A methionine sits in the middle of a strand on the target, a bacterial DUF3276 family protein, with an arginine and a tyrosine nearby on the same face. An 88-residue minibinder pairs its first strand with that strand and lays its first helix alongside. All structures here are computed, so read every effect on binding as a prediction rather than a measurement.

Target sequence: MGEKNNYPNKNEFYTTKLRAGRRIYYFNVKMNKNGDKYLVIKESRKEGEDKIIRTRIMVYEEDIYGFMNKFKDAFEVMTSRDVTKKDRGE

Starting binder: GKVSIPEKFVIIKGGNTYTSKVYLKDGNLIINQQDKSKKLDKKTAELIAEAIVDEFAKELSPDNYVYVKDIKGKEIKFSVKDIFKLLQ

Predicted starting complex, target first:
């Protein structure tokens, strides 16, 4: 069932996925021939019967720290326990 | 001919962001840049083509081409074979 062990391309060093209902998110770490690392975030989303919409965000190593800092800031706001409840007087 | 469903690509590199809609047509890779303010020159087109071809490599033949188009209608053509050499 997990046929993930057959990777013909050695420039892909890491892959993981998140199944989120009708969406699948892939997080791949790759390296080009110059040794530059980059992250690929792929979203595959089913829309209708046979239509799959794909979006890819590629973040190269020189921008990954800024990207992660902004992602972390958003994550901390989003996951703050009871922040929205406290703001609503709960 | 045979046309694939377009995919959206966002490339964040060197402090720049490049946004493309990408599809296959008769085995050729069509890259439509969505950025209004960015001038498309050969160096930038090659950078974009290299990044996207790397993601499509399993679906491309060396005998086919890559076309990078901006919103003004400028088109820059590369052979897949030449881009593969840059990736090797």
């Amino acid at each position: 069932m997990g046929e993930k062990n057959n990777y013909p391309n050695k420039n892909e060093f890491y892959t993981t996925k998140l199944r989120a209902g009708r969406r699948i998110y892939y997080f791949n770490v790759k390296m080009n021939k110059n040794g530059d690392k980059y992250l690929v975030i792929k979203e595959s989303r089913k829309e209708g019967e046979d239509k799959i919409i794909r979006t890819r965000i590629m973040v190269y190593e020189e921008d990954i720290y800024g990207f992660m800092n902004k992602f972390k800031d958003a994550f901390e706001v989003m996951t703050s326990r009871d922040v929205t409840k406290k703001d609503r007087g709960e | 001919g045979k046309v694939s469903i377009p995919e959206k690509f966002v490339i964040i590199k060197g402090g720049n962001t490049y946004t493309s809609k990408v599809y296959l047509k008769d085995g050729n890779l069509i890259i439509n840049q969505q950025d209004k303010s960015k001038k498309l020159d050969k160096k930038t087109a090659e950078l974009i083509a290299e990044a996207i071809v790397d993601e499509f490599a399993k679906e491309l033949s060396p005998d086919n081409y890559v076309y990078v188009k901006d919103i003004k209608g400028k088109e820059i053509k590369f052979s897949v074979k030449d881009i593969f050499k840059l990736l090797q």

The binder's Lys8, Val10 and Ile12 form backbone hydrogen bonds along the target's Arg54, Arg56, Met58 and Tyr60. Each variant mutates the baseline, meaning the best binder so far, and is compared with it.

## Positions 12 and 85

After p.Ile12Arg and p.Lys85Glu together, does binding go down? Yes, it is predicted to go down.

The binder's Ile12 rests against the target's Val59, Asp63 and Phe67, while its Lys85 has no lasting contact. The variant has no reliably modeled placement. A charged arginine plausibly suits that largely hydrophobic patch poorly, but neither mutation is tested alone.

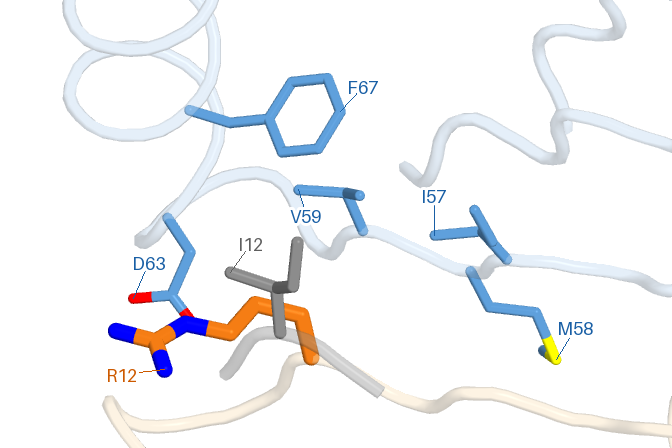
The p.Ile12Arg site, with the old side chain gray, the new one orange, and target residues Ile57, Met58, Val59, Asp63 and Phe67 blue. In every panel, a dashed line is a polar contact in that particular model; the text follows the consensus of the predictions, so the two can differ.

## Positions 58 and 84

What should we expect from p.Lys58Asp with p.Phe84Met? Probably improved binding, the models say, and the pair enters the baseline.

Neither original residue holds a steady contact. Now Asp58 meets the target's Asn9, and Met84 grazes the target's Lys33. The binder's Ala51 also settles against target Tyr60, and its Leu87 backbone hydrogen-bonds to target Asn34. The broader footprint may help, though the credit cannot be divided between the mutations.

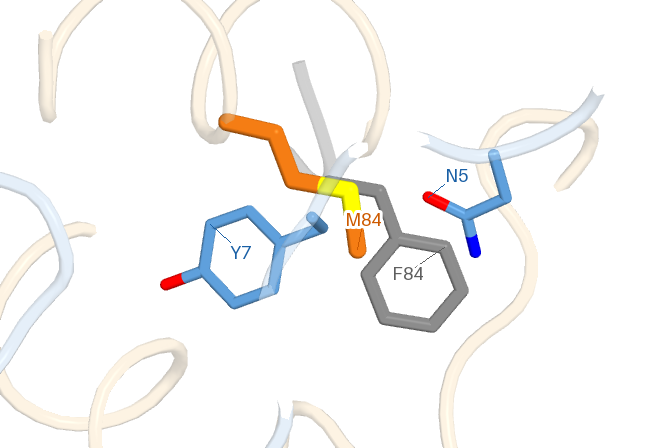
The p.Phe84Met site with target Asn5 and Tyr7.

## Methionine at 51

Would the p.Ala51Met variant bind less well than the baseline? Yes, less well, by prediction.

Methionine touches target Tyr60 just as alanine does. The binder's Ile11 gains contact with target Met58 and Tyr60, but its Leu87 and Gln88 lose their hydrogen bonds to target Asn34. The longer side chain finds no new partner, so extra bulk seems to offer little.

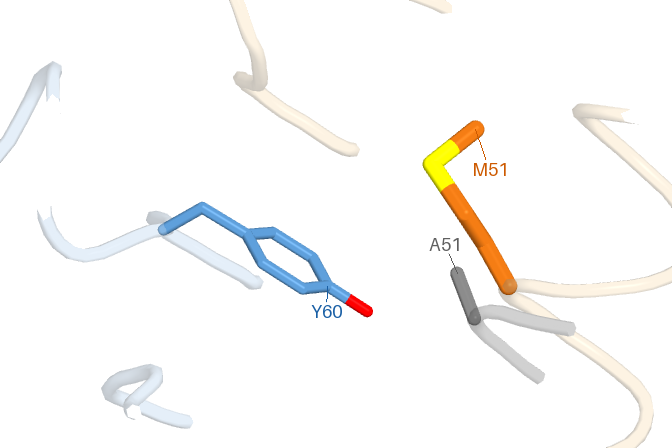
The p.Ala51Met site with target Tyr60.

## Proline at 8

Does p.Lys8Pro make the binder stick better? No, it makes predicted binding worse.

Proline keeps lysine's contact with target Thr55 and its backbone bond to target Arg56 but, lacking an amide hydrogen, gives up the backbone bond to target Arg54. The binder's Glu7 gains a salt bridge to that arginine, while its tail again lets go of target Asn34. Here the losses may outweigh the gain.

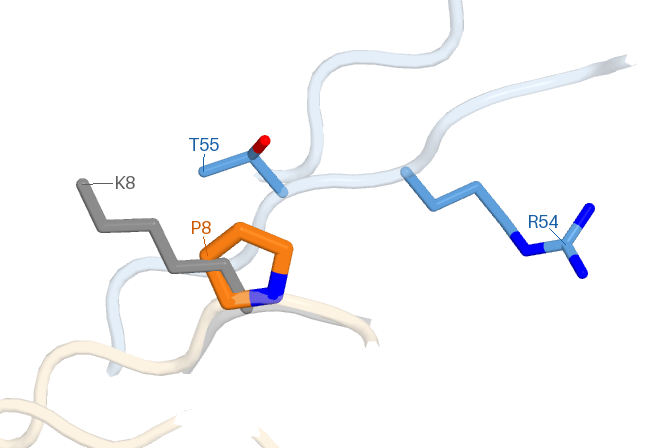
The p.Lys8Pro site with target Arg54 and Thr55.

## Asparagine at 51

Is it true that the p.Ala51Asn variant binds more poorly? No, it is predicted to bind more strongly, and it becomes the baseline.

Where alanine only touches target Tyr60, asparagine also hydrogen-bonds to it and reaches target Met58. The binder's Ile11, Asp54 and Glu55 gain contacts with the target's Met58, Tyr38 and Arg56, respectively. A compact amide seems to suit tyrosine, which offers both a ring and a polar hydroxyl. The bonds to target Asn34 vanish here too, so losing them does not by itself decide an outcome.

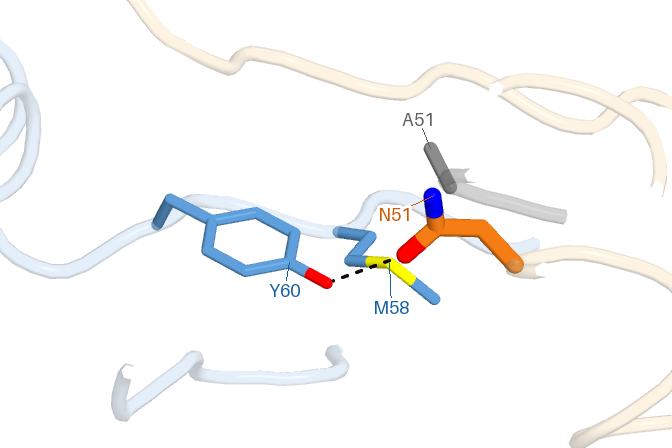
The p.Ala51Asn site with target Met58 and Tyr60.

## Tyrosine at 87

After p.Leu87Tyr, does binding drop? Yes, modeled binding drops.

Leucine and tyrosine each only brush target Lys33, so the contacts leave this result unexplained.

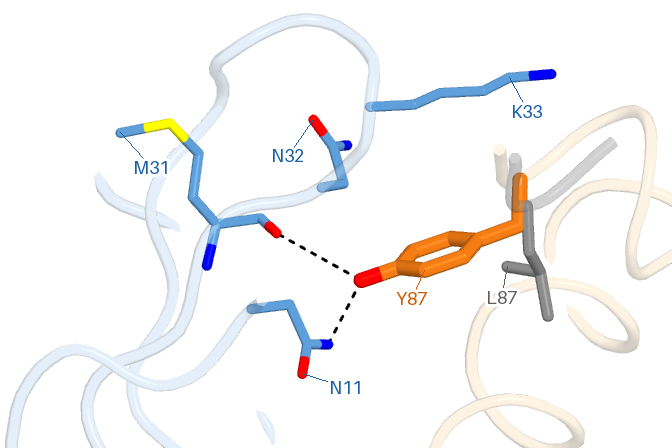
The p.Leu87Tyr site with target Asn11, Met31, Asn32 and Lys33.

## Glutamine at 55

What is the expected outcome of p.Glu55Gln? Diminished binding is the prediction.

Glutamate forms salt bridges with the target's Lys30 and Arg56 and lies against its Val40 and Met58. Glutamine is left with only hydrogen bonding to Arg56, and binder Ile11 loses touch with target Met58. Since the side chains are similar in size, the missing negative charge is the likely cause.

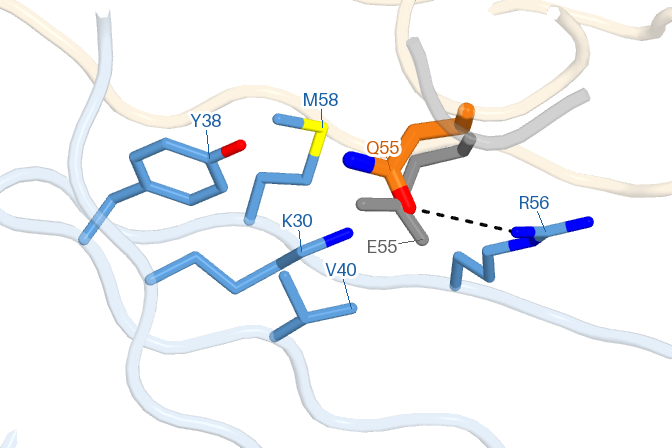
The p.Glu55Gln site with target Lys30, Tyr38, Val40, Arg56 and Met58.

## Phenylalanine at 47

Would the p.Leu47Phe variant bind less well? No, it is predicted to bind about as well, and the baseline stays.

Neither side chain steadily touches the target. Elsewhere, binder Lys13 gains a salt bridge to target Glu62 while binder Ile12 slips off target Phe67, changes that may offset each other.

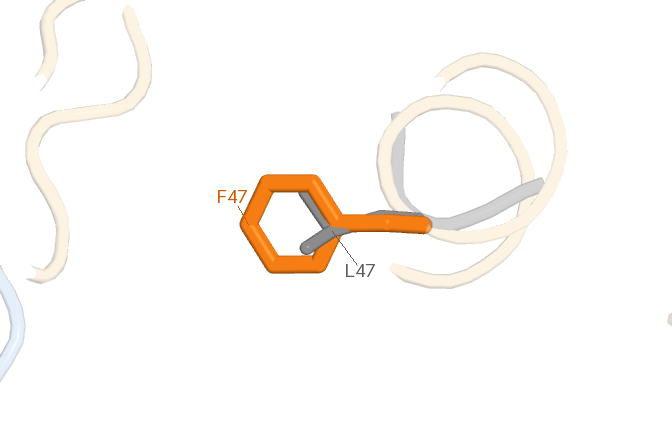
The p.Leu47Phe site, with no target residue near enough to draw.

## Phenylalanine at 11

Does p.Ile11Phe tighten the binder's hold? No, it makes predicted binding far worse.

Isoleucine leans on target Met58 from the paired strand, whereas the variant finds no dependable arrangement with the target. The rigid ring may be too large for this spot, though there are no new contacts to confirm that.

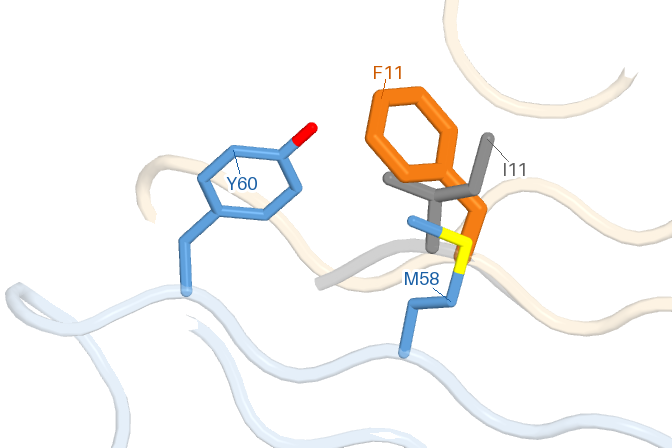
The p.Ile11Phe site with target Met58 and Tyr60.

## Aspartate at 55

Suppose a colleague thinks p.Glu55Asp weakens binding: do the predictions agree? Yes, and by a wide margin.

Glutamate bridges target Lys30 and Arg56, but with aspartate the complex cannot be modeled with confidence. Aspartate keeps the charge and is one carbon shorter. Taken with the glutamine variant, this suggests that the position needs both charge and reach.

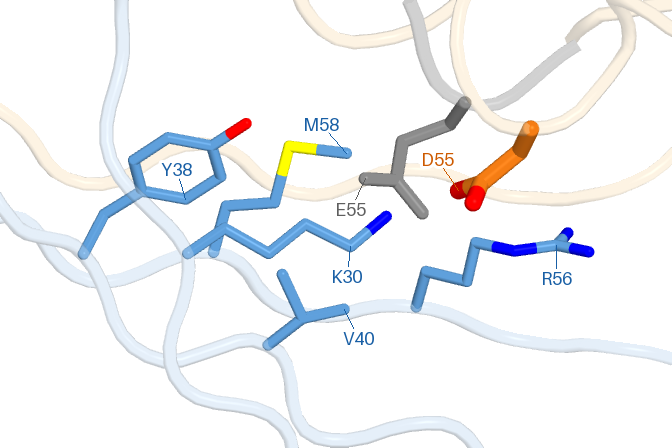
The p.Glu55Asp site with target Lys30, Tyr38, Val40, Arg56 and Met58.

## Position 8 revisited

With Asn51 now in the binder, does p.Lys8Pro send binding down? No, predicted binding goes up instead, and proline joins the baseline.

As before, proline keeps the contacts with target Thr55 and Arg56 and loses the backbone bond to target Arg54. This time the binder's Glu59 joins Glu7 in gaining a salt bridge to that arginine, and there are no bonds to target Asn34 left to lose. These differences may explain the reversal: a mutation's value can depend on the design that receives it.

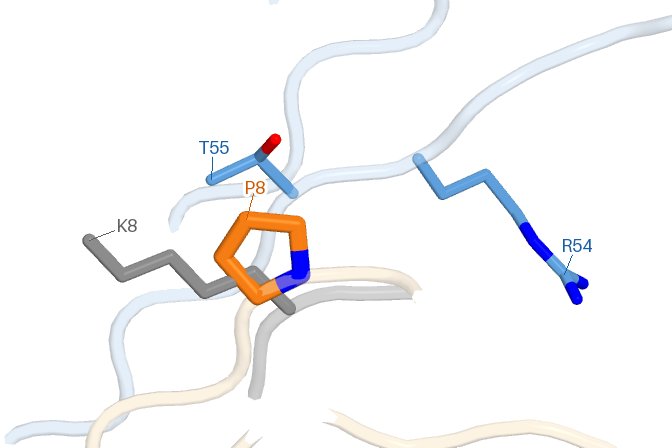
The p.Lys8Pro site beside target Arg54 and Thr55.

## Glycine at 8

What should we expect from p.Pro8Gly? Greatly diminished binding, according to the models.

Glycine restores the backbone bond to target Arg54 but loses contact with target Thr55. The salt bridges from binder Glu7 to target Arg54 and from binder Asp54 to target Lys30 also go. Side-chain packing and a less flexible backbone, which lysine and proline both offer, may matter more than the restored bond.

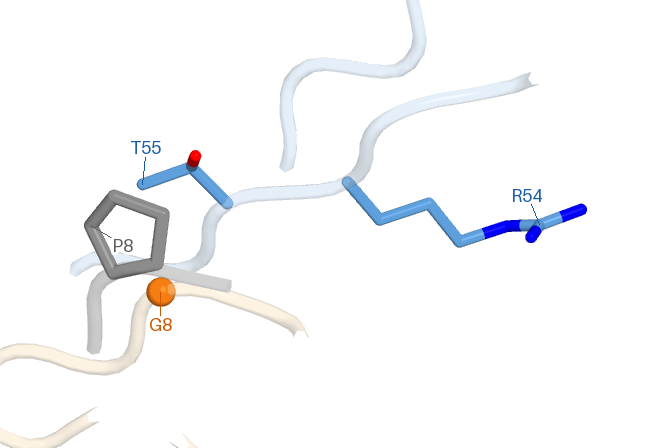
The p.Pro8Gly site with target Arg54 and Thr55.

## Positions 12 and 55

Would a variant with p.Ile12Thr and p.Glu55Asp bind less well? Yes, it is predicted to bind far less well.

In the baseline, Ile12 covers target Val59 and Phe67, and Glu55 pairs with target Lys30 and Arg56. No trustworthy complex emerges for the variant. Aspartate alone has a similar effect on the earlier baseline, so threonine's share is unknown.

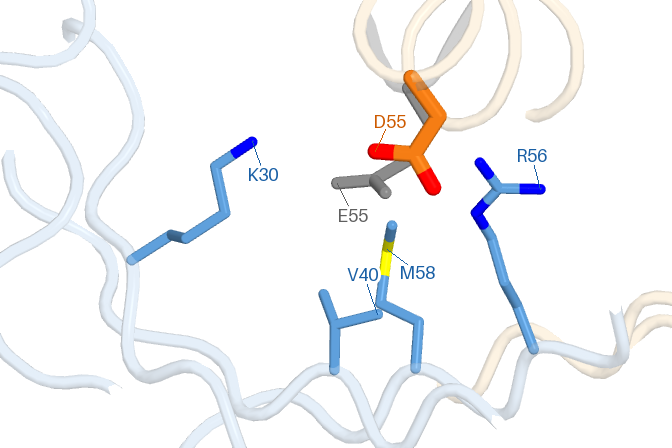
The p.Glu55Asp site, with the variant laid onto the earlier design's pose, beside target Lys30, Val40, Arg56 and Met58.

## Positions 19 and 51

Do p.Thr19Phe and p.Asn51Pro together help the binder stick? No, they make computed binding worse.

Binder position 19 has no steady contact either way. Proline at 51 touches target Tyr38 and Met58 but abandons target Tyr60, hydrogen bond included. Despite gains elsewhere, the binder's Asp54 and Glu59 lose their links to target Tyr38 and Arg54, respectively. Proline may also strain the helix, though its effect is not isolated.

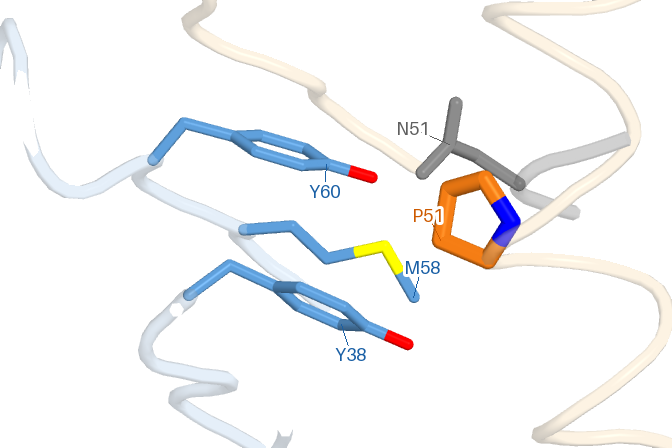
The p.Asn51Pro site with target Tyr38, Met58 and Tyr60.

## Isoleucine at 51

Is it true that the p.Asn51Ile variant binds more poorly? Yes, far more poorly in the models.

Isoleucine keeps the packing against target Met58 and Tyr60, but its side chain cannot hydrogen-bond. The binder's Asp54 also loses target Lys30 and Tyr38, and its Ile11 loses target Met58. As with methionine, hydrophobic contact appears to be no substitute for the amide.

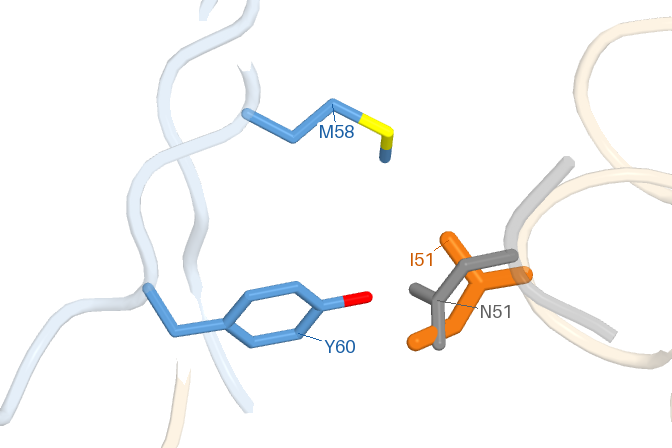
The p.Asn51Ile site with target Met58 and Tyr60.

## Tyrosine at 56

After p.Phe56Tyr, does binding fall? No, it is predicted to rise, and the mutation is kept.

Phenylalanine rests against target Arg56, whereas tyrosine only skims target Arg54 and Arg56. Binder Glu7 also loses its salt bridge to the latter. These contacts do not account for the gain.

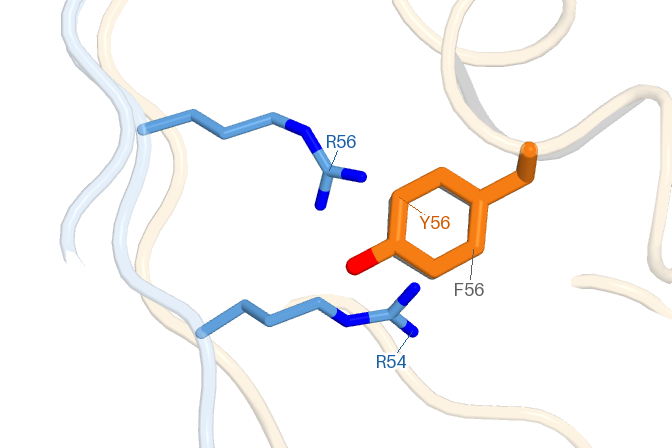
The p.Phe56Tyr site with target Arg54 and Arg56.

The best design carries p.Lys8Pro, p.Ala51Asn, p.Phe56Tyr, p.Lys58Asp and p.Phe84Met. It is predicted to bind far better than the starting binder, and its interface is modeled with confidence.

Final binder: GKVSIPEPFVIIKGGNTYTSKVYLKDGNLIINQQDKSKKLDKKTAELIAENIVDEYADELSPDNYVYVKDIKGKEIKFSVKDIMKLLQ

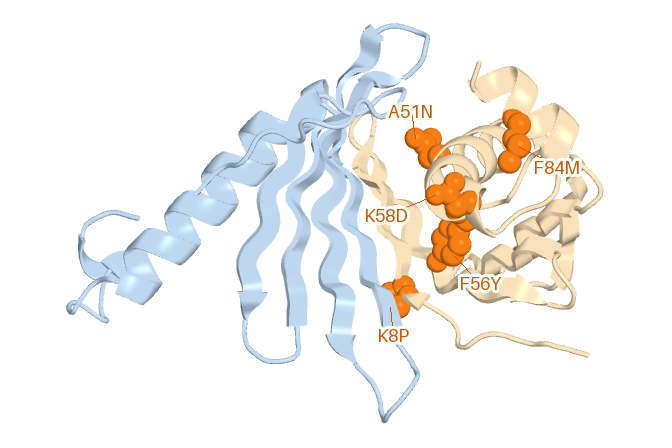
The whole final complex, with the target pale blue, the binder pale orange, and side chains that differ from the start as orange spheres.

For this target, the predictions favor a binder strand whose positions 8, 10 and 12 pair with the target backbone from Arg56 to Tyr60. On that strand, they favor isoleucine at 11 against target Met58 and retain isoleucine at 12 against target Val59 and Phe67, although replacements at 12 appear only alongside other mutations. Proline at 8, against target Thr55, is favored once the binder has Asn51.

On the binder's helix, they favor asparagine at 51 to hydrogen-bond with target Tyr60, and glutamate at 55 to reach target Lys30 and Arg56. The binder's acidic Glu7, Asp54 and Glu59 add salt bridges to the same basic surface, and tyrosine at 56 is preferred for reasons the contacts do not reveal. The predictions argue against glycine at 8, phenylalanine at 11, large hydrophobic residues at 51, a shorter or neutral side chain at 55, and tyrosine at 87.